The starting design is an 80-residue helical minibinder set against a NIPSNAP domain-containing protein from Pedobacter cryoconitis.

Target sequence: MITCHLKYIIDPYQVPAFEAYGKKWIQIVNRLGGQHHGYFMPGEGANNIAFALFSFPSLTDYEYYRNQLLTDAESIETFKAAEQNKCIISYERTFVRPVFE

Starting binder sequence: QSLFDQKSPEEQEAFIKRMGEKYLTMAQENFPGFDKKAFLKIFENPDLAREFGERALDLGQPTLSEHEAFLEDLMRKANQ

Predicted starting complex, target first:
Amino acid sequence: MITCHLKYIIDPYQVPAFEAYGKKWIQIVNRLGGQHHGYFMPGEGANNIAFALFSFPSLTDYEYYRNQLLTDAESIETFKAAEQNKCIISYERTFVRPVFE
Amino acid sequence: QSLFDQKSPEEQEAFIKRMGEKYLTMAQENFPGFDKKAFLKIFENPDLAREFGERALDLGQPTLSEHEAFLEDLMRKANQ
Repeated sequence: MITCHLKYIIDPYQVPAFEAYGKKWIQIVNRLGGQHHGYFMPGEGANNIAFALFSFPSLTDYEYYRNQLLTDAESIETFKAAEQNKCIISYERTFVRPVFE
Repeated sequence: QSLFDQKSPEEQEAFIKRMGEKYLTMAQENFPGFDKKAFLKIFENPDLAREFGERALDLGQPTLSEHEAFLEDLMRKANQ
């Protein structure tokens, strides 16, 4: 299992737009063979940091997802919306190993 | 280290081809004035084709502008 961790630096004046972006990505990831664990919006502390976590069964499944995004109409629309709203200042994607008990 | 580097040479080549075809489709549909000939020159250069594969997989969850900037950078390198 491969797990993607995304840390976003967002525009604090665009939190509702970013939340809408995250809701769309939850649906898209789940449709394209992943398991989305949610978007985690600013609560207490820094007002401009958010996280997302999602997993795929394998690297091959992650690659399929990445390949499909490029021609998936909903994904393209979501990319365009984030661009227009300028809600994302920067992001960092890392792969992490999940542990459950 | 990188997910791309973990692939065999054959898997790397297949990934570059699949992702290249999808990027071509996406770019023609979404980037006005996209230069297909300049894009295809990336894949005539083995070092640039490899860079394309590595960076395409590393982008994470890019915006549309980040996809365009990525392609423009490689196209510039391929045509210099």

Every structure and binding outcome described here is computed, and none is measured.

Binder helix 1 lies along the target's helical surface from E63 to T71, with binder M19, K22, Y23 and M26 gathered around target L70. The end of helix 3 makes backbone hydrogen bonds to target R66 and R93. The following loop reaches several aromatic target residues, and helix 4 begins beside target K80 and E83. Each candidate is built on and compared with the baseline, the best design so far.

The first candidate is R18T+N30W. By the model's reckoning, it is a weaker binder than the baseline. The tryptophan rests against target I76 and K80 but gives up the asparagine's hydrogen bond to K80, while position 18 loses its backbone hydrogen bond to target N67. The added packing may not repay those losses, though neither swap can be blamed alone.

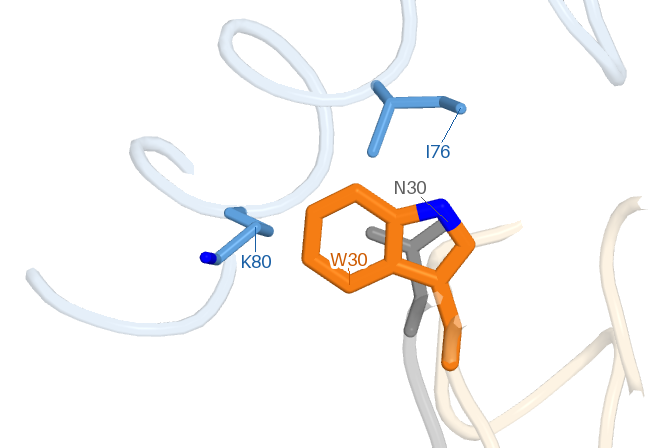
Binder swap N30W beside target I76 and K80, with the old side chain gray, the new one orange and target residues blue. Throughout, dashed lines are the polar contacts of just the one model drawn; the description keeps to bonds found in a majority of the models.

Upon Y23D, modeling suggests, the binder loses a great deal of affinity. The tyrosine lies against target L70, which the short, charged aspartate hardly reaches. Contacts shift elsewhere too, including a new salt bridge from binder R18 to target E63, but uncovering the leucine is the likely cost.

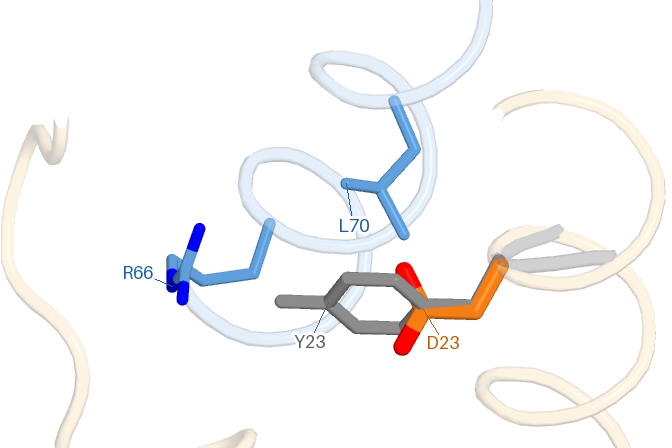
Binder swap Y23D with target R66 and L70.

With N30H+P62D built in, the target is expected to find the binder an essentially unchanged partner. The histidine trades a hydrogen bond to target K80 for contact with I76, and the aspartate sits closer to target F79 and Y91 than the proline does. Gains and losses may cancel, and the starting design remains the baseline.

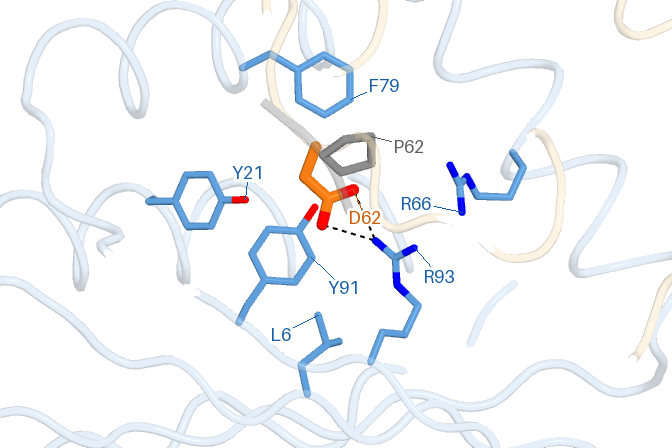
Binder swap P62D among target residues including Y21, F79 and Y91.

The K22S variant is computed to be a stronger binder, and it becomes the baseline. The long lysine stretches across target N67, L70 and T71, hydrogen bonding to T71. Serine keeps the L70 contact and bonds to N67 instead. A short side chain has less freedom to lose on binding, which may make its hydrogen bond the better bargain.

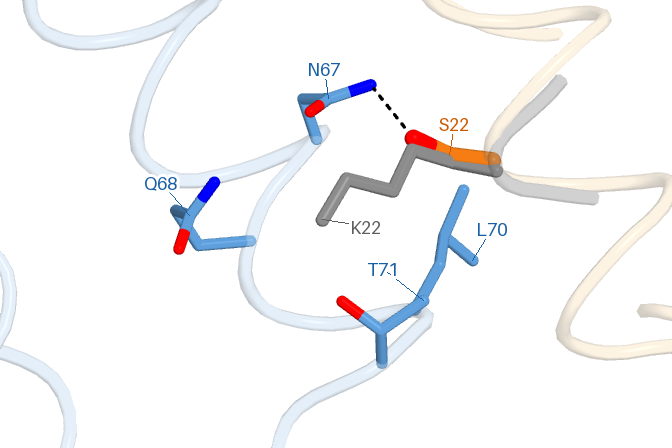
Binder swap K22S with target N67, Q68, L70 and T71.

For P62N+L64D, modeling indicates a large loss of affinity. The asparagine gains a hydrogen bond to target Y91, but the aspartate forfeits the leucine's packing against target K80, and binder M19 leaves target L70. A nearby lysine does not necessarily call for an acid, since much of its side chain is hydrocarbon. That may matter here, although the swaps are not separated.

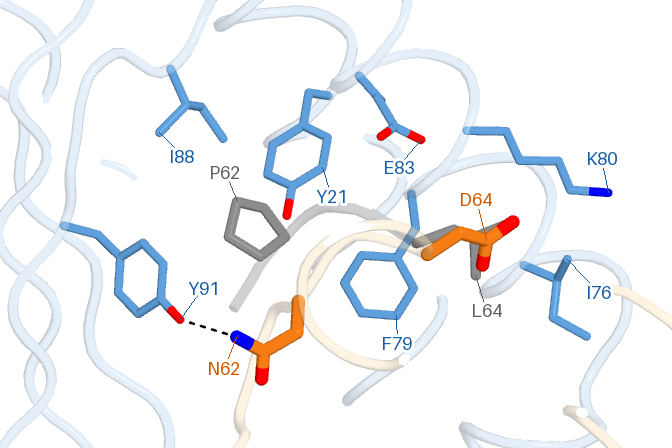
Binder swaps P62N+L64D near target F79, K80, E83 and Y91.

Given Q61E, the binder is predicted to be about as tight a partner as before. In this baseline the glutamine only grazes target Y91, whereas the glutamate touches target L6 and hydrogen bonds to Y8 and Y21. The cost of taking a charge out of water may offset the new bonds. The swap is not kept.

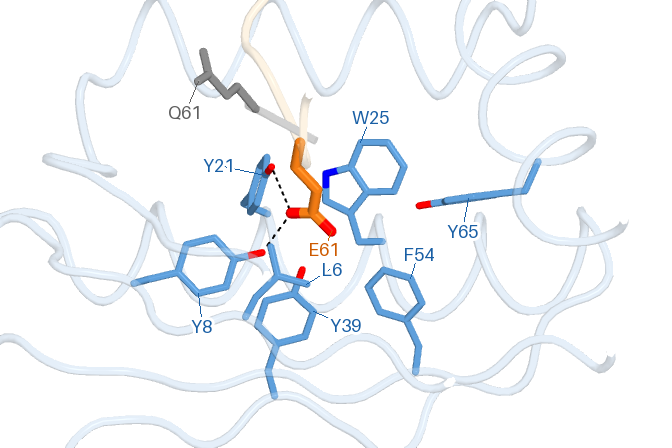
Binder swap Q61E among target residues including L6, Y8 and Y21.

Next comes Y23D again, now alongside K22S, and the model rates it a weaker binder than the baseline. Contact with target L70 again all but disappears, while binder Q61 picks up a hydrogen bond to target W25. A setback in both backgrounds strengthens the inference that the tyrosine's packing matters.

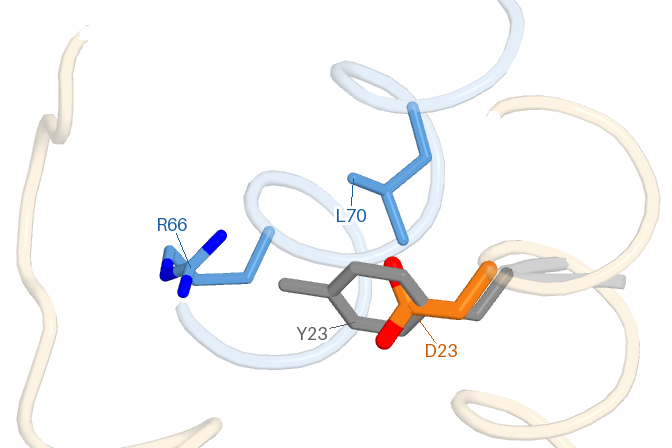
Binder swap Y23D beside target R66 and L70.

With Y23Q, the binder loses modeled affinity. Glutamine does reach target L70, so touching the leucine is apparently not enough, and a broad aromatic ring probably covers it better than either polar replacement. The backbone hydrogen bond of binder L59 also moves from target R66 to Y91, which may contribute.

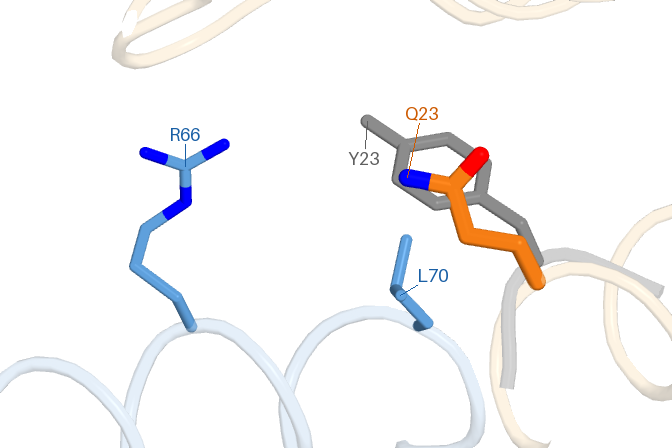
Binder swap Y23Q with target R66 and L70.

If L59S is engineered into the binder, the target is predicted to find it a tighter partner. Position 59 keeps its backbone hydrogen bond to target R66, and the changes appear elsewhere. Binder Q61 now bonds to that arginine too, and binder L3 and L57 meet target Y62 and E63 respectively, although binder D58 loses its salt bridge to target R93. The smaller residue may let the loop settle better. The baseline now carries K22S+L59S.

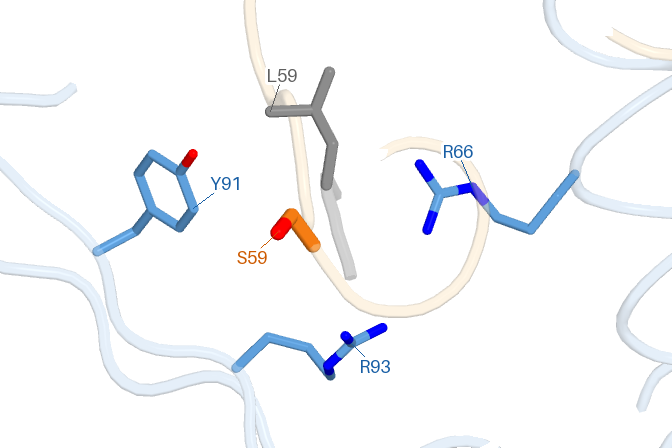
Binder swap L59S near target R66, Y91 and R93.

By the model's estimate, the K37E variant binds about as well as the baseline. Neither residue at this helix 2 position makes a lasting contact with the target, which probably explains why reversing the charge matters so little. The lysine stays.

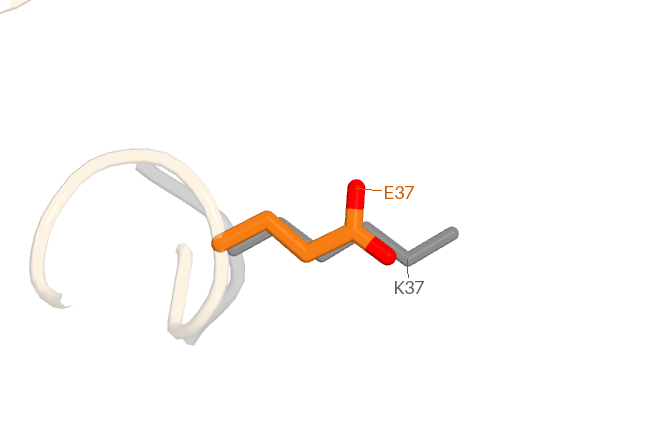
Binder swap K37E, with no target residue near enough to draw.

Upon K7L+M26F, the binder roughly retains its predicted affinity. Phenylalanine extends the methionine's contact with target L70 to I76 and F79. The new leucine meets target L59 but cannot keep the lysine's salt bridge to target E63, and backbone hydrogen bonds to target R66 and N67 also go. This looks like an even exchange of polar contacts for nonpolar ones, and neither swap is carried forward.

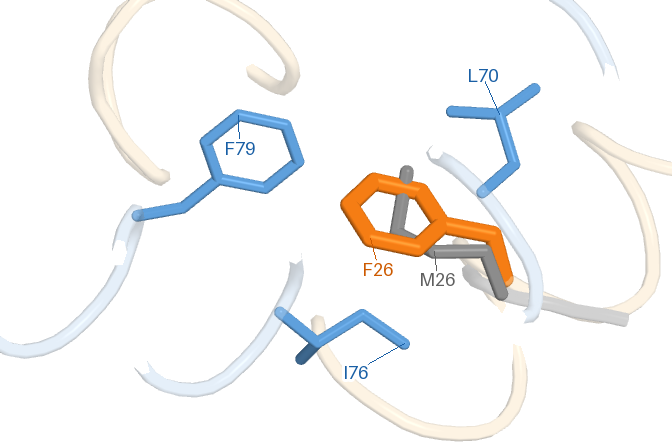
Binder swap M26F with target L70, I76 and F79.

Introducing L57E+P62Y is expected to give the target a far looser partner. Binder L57 lies against target Y62 and E63, and glutamate loses that packing while placing a negative charge beside E63. In the loop, the tyrosine loses the proline's backbone hydrogen bond to target Y21 and only brushes Y91. Charge repulsion and a poorly fitting ring are both plausible causes, despite new polar contacts with target R66 and R93.

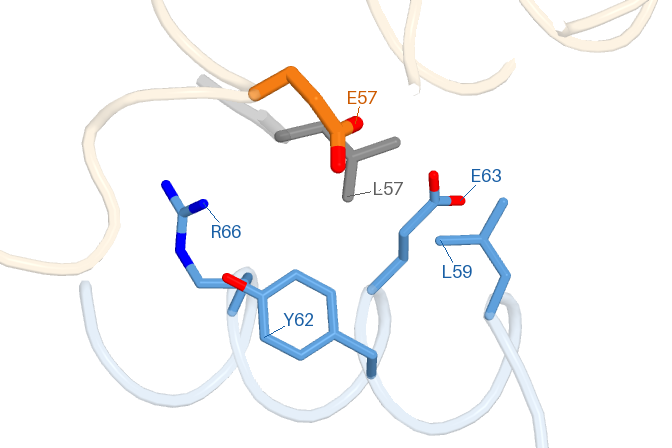
Binder swap L57E with target L59, Y62, E63 and R66.

The model judges R18E+S65G a stronger binder than the baseline. Position 18 keeps its backbone hydrogen bond to target N67. At the start of helix 4, glycine bonds to target E83 through its backbone, replacing the serine's bond, and binder T63 gains a hydrogen bond to the same glutamate. Removing a side chain may let the main chain approach E83 more comfortably, but the credit belongs to the pair. Both swaps join K22S+L59S in the baseline.

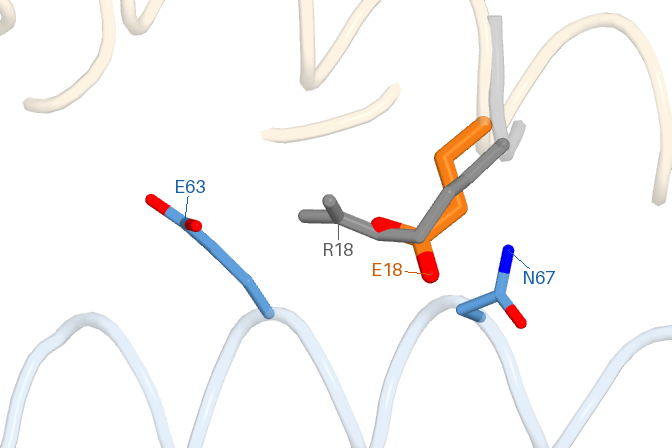
Binder swap R18E near target E63 and N67.

Modeling suggests that P62G costs the binder affinity. The backbone hydrogen bond to target Y21 survives, but the proline ring's packing against target I88 and Y91 is gone. A new bond from binder E66 to target Y91 apparently does not compensate. Glycine may also loosen a loop that proline holds in shape.

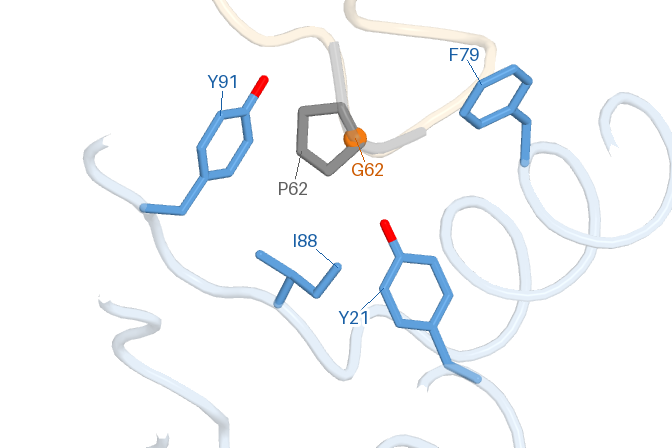
Binder swap P62G with target Y21, F79, I88 and Y91.

With M19W+L64E, the target is predicted to find the binder a much looser partner. In the baseline, binder M19 nestles among target R66, N67 and L70, while binder L64 rests on target F79 and K80 and shares a main-chain hydrogen bond with F79. The variant cannot be placed reliably, so there are no new contacts to explain the result. Crowding by tryptophan and a charge in place of nonpolar packing are reasonable guesses.

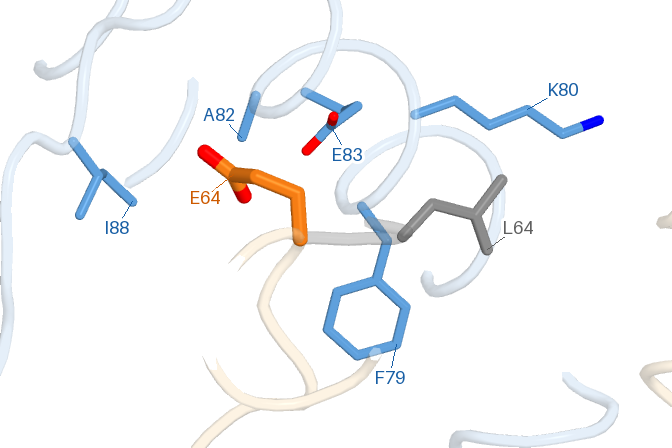
Binder swap L64E, laid onto the baseline's pose, near target F79, K80 and E83.

The Q61E+G65S variant is computed to bind more weakly than the baseline. The glutamate loses the glutamine's hydrogen bond to target R66. The restored serine still bonds to target E83, but binder L64 loses its main-chain bond to target F79. Q61E was neutral earlier, when the glutamine had no bond to R66 to lose, so that result cannot pin this one on G65S.

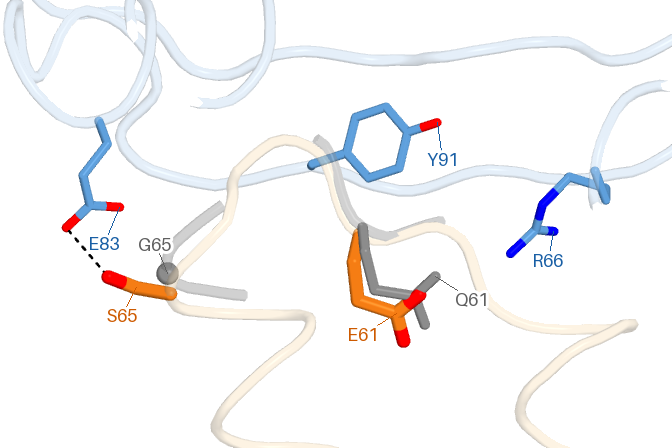
Binder swaps Q61E+G65S with target R66, E83 and Y91.

With M26F alone, modeled affinity stays about the same. Phenylalanine covers target L70 and I76, as methionine already does in this baseline. Some packing is gained elsewhere, while helix 1 loses contacts with target N67 and T71. Either nonpolar side chain seems to serve, and methionine stays.

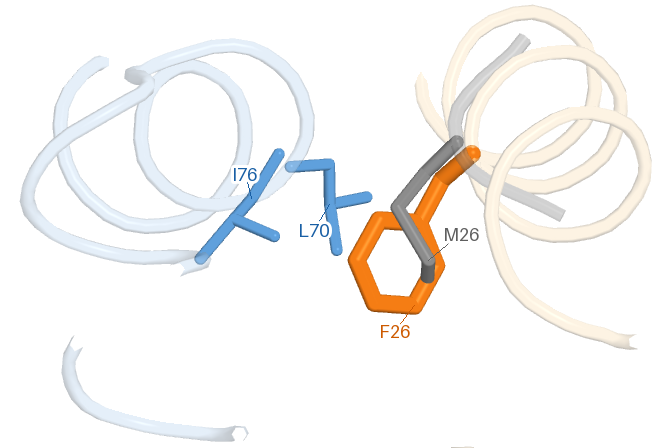
Binder swap M26F beside target L70 and I76.

The best design overall carries R18E+K22S+L59S+S65G. It is predicted to bind far better than the starting design, and its interface is modeled with confidence.

Final binder sequence: QSLFDQKSPEEQEAFIKEMGESYLTMAQENFPGFDKKAFLKIFENPDLAREFGERALDSGQPTLGEHEAFLEDLMRKANQ

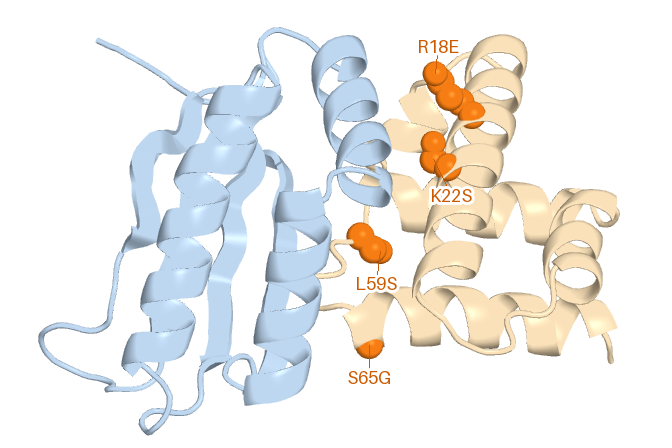
The whole final complex, with the target pale blue, the binder pale orange and side chains that differ from the start as orange spheres.

Against this target, the predictions favor a nonpolar cover for target L70, made of binder M19, the aromatic Y23, and methionine or phenylalanine at 26. At its edge they prefer a small serine at binder position 22, hydrogen bonded to target N67. Target R66 and R93 are held mainly by the backbone of binder residues 56 to 59, with leucine at 57 for packing, serine at 59, and glutamine at 61 adding a bond to R66.

Farther along, the predictions favor proline at binder position 62 against target I88 and Y91, although aspartate is tolerated in one pairing, and leucine at 64 against target F79 and K80. Glycine at binder position 65, favored together with glutamate at 18, offers its backbone to target E83. The binder changes to avoid are aspartate or glutamine at 23 and glycine at 62. Acids at 57 and 64 also look risky, though that evidence comes only from paired swaps.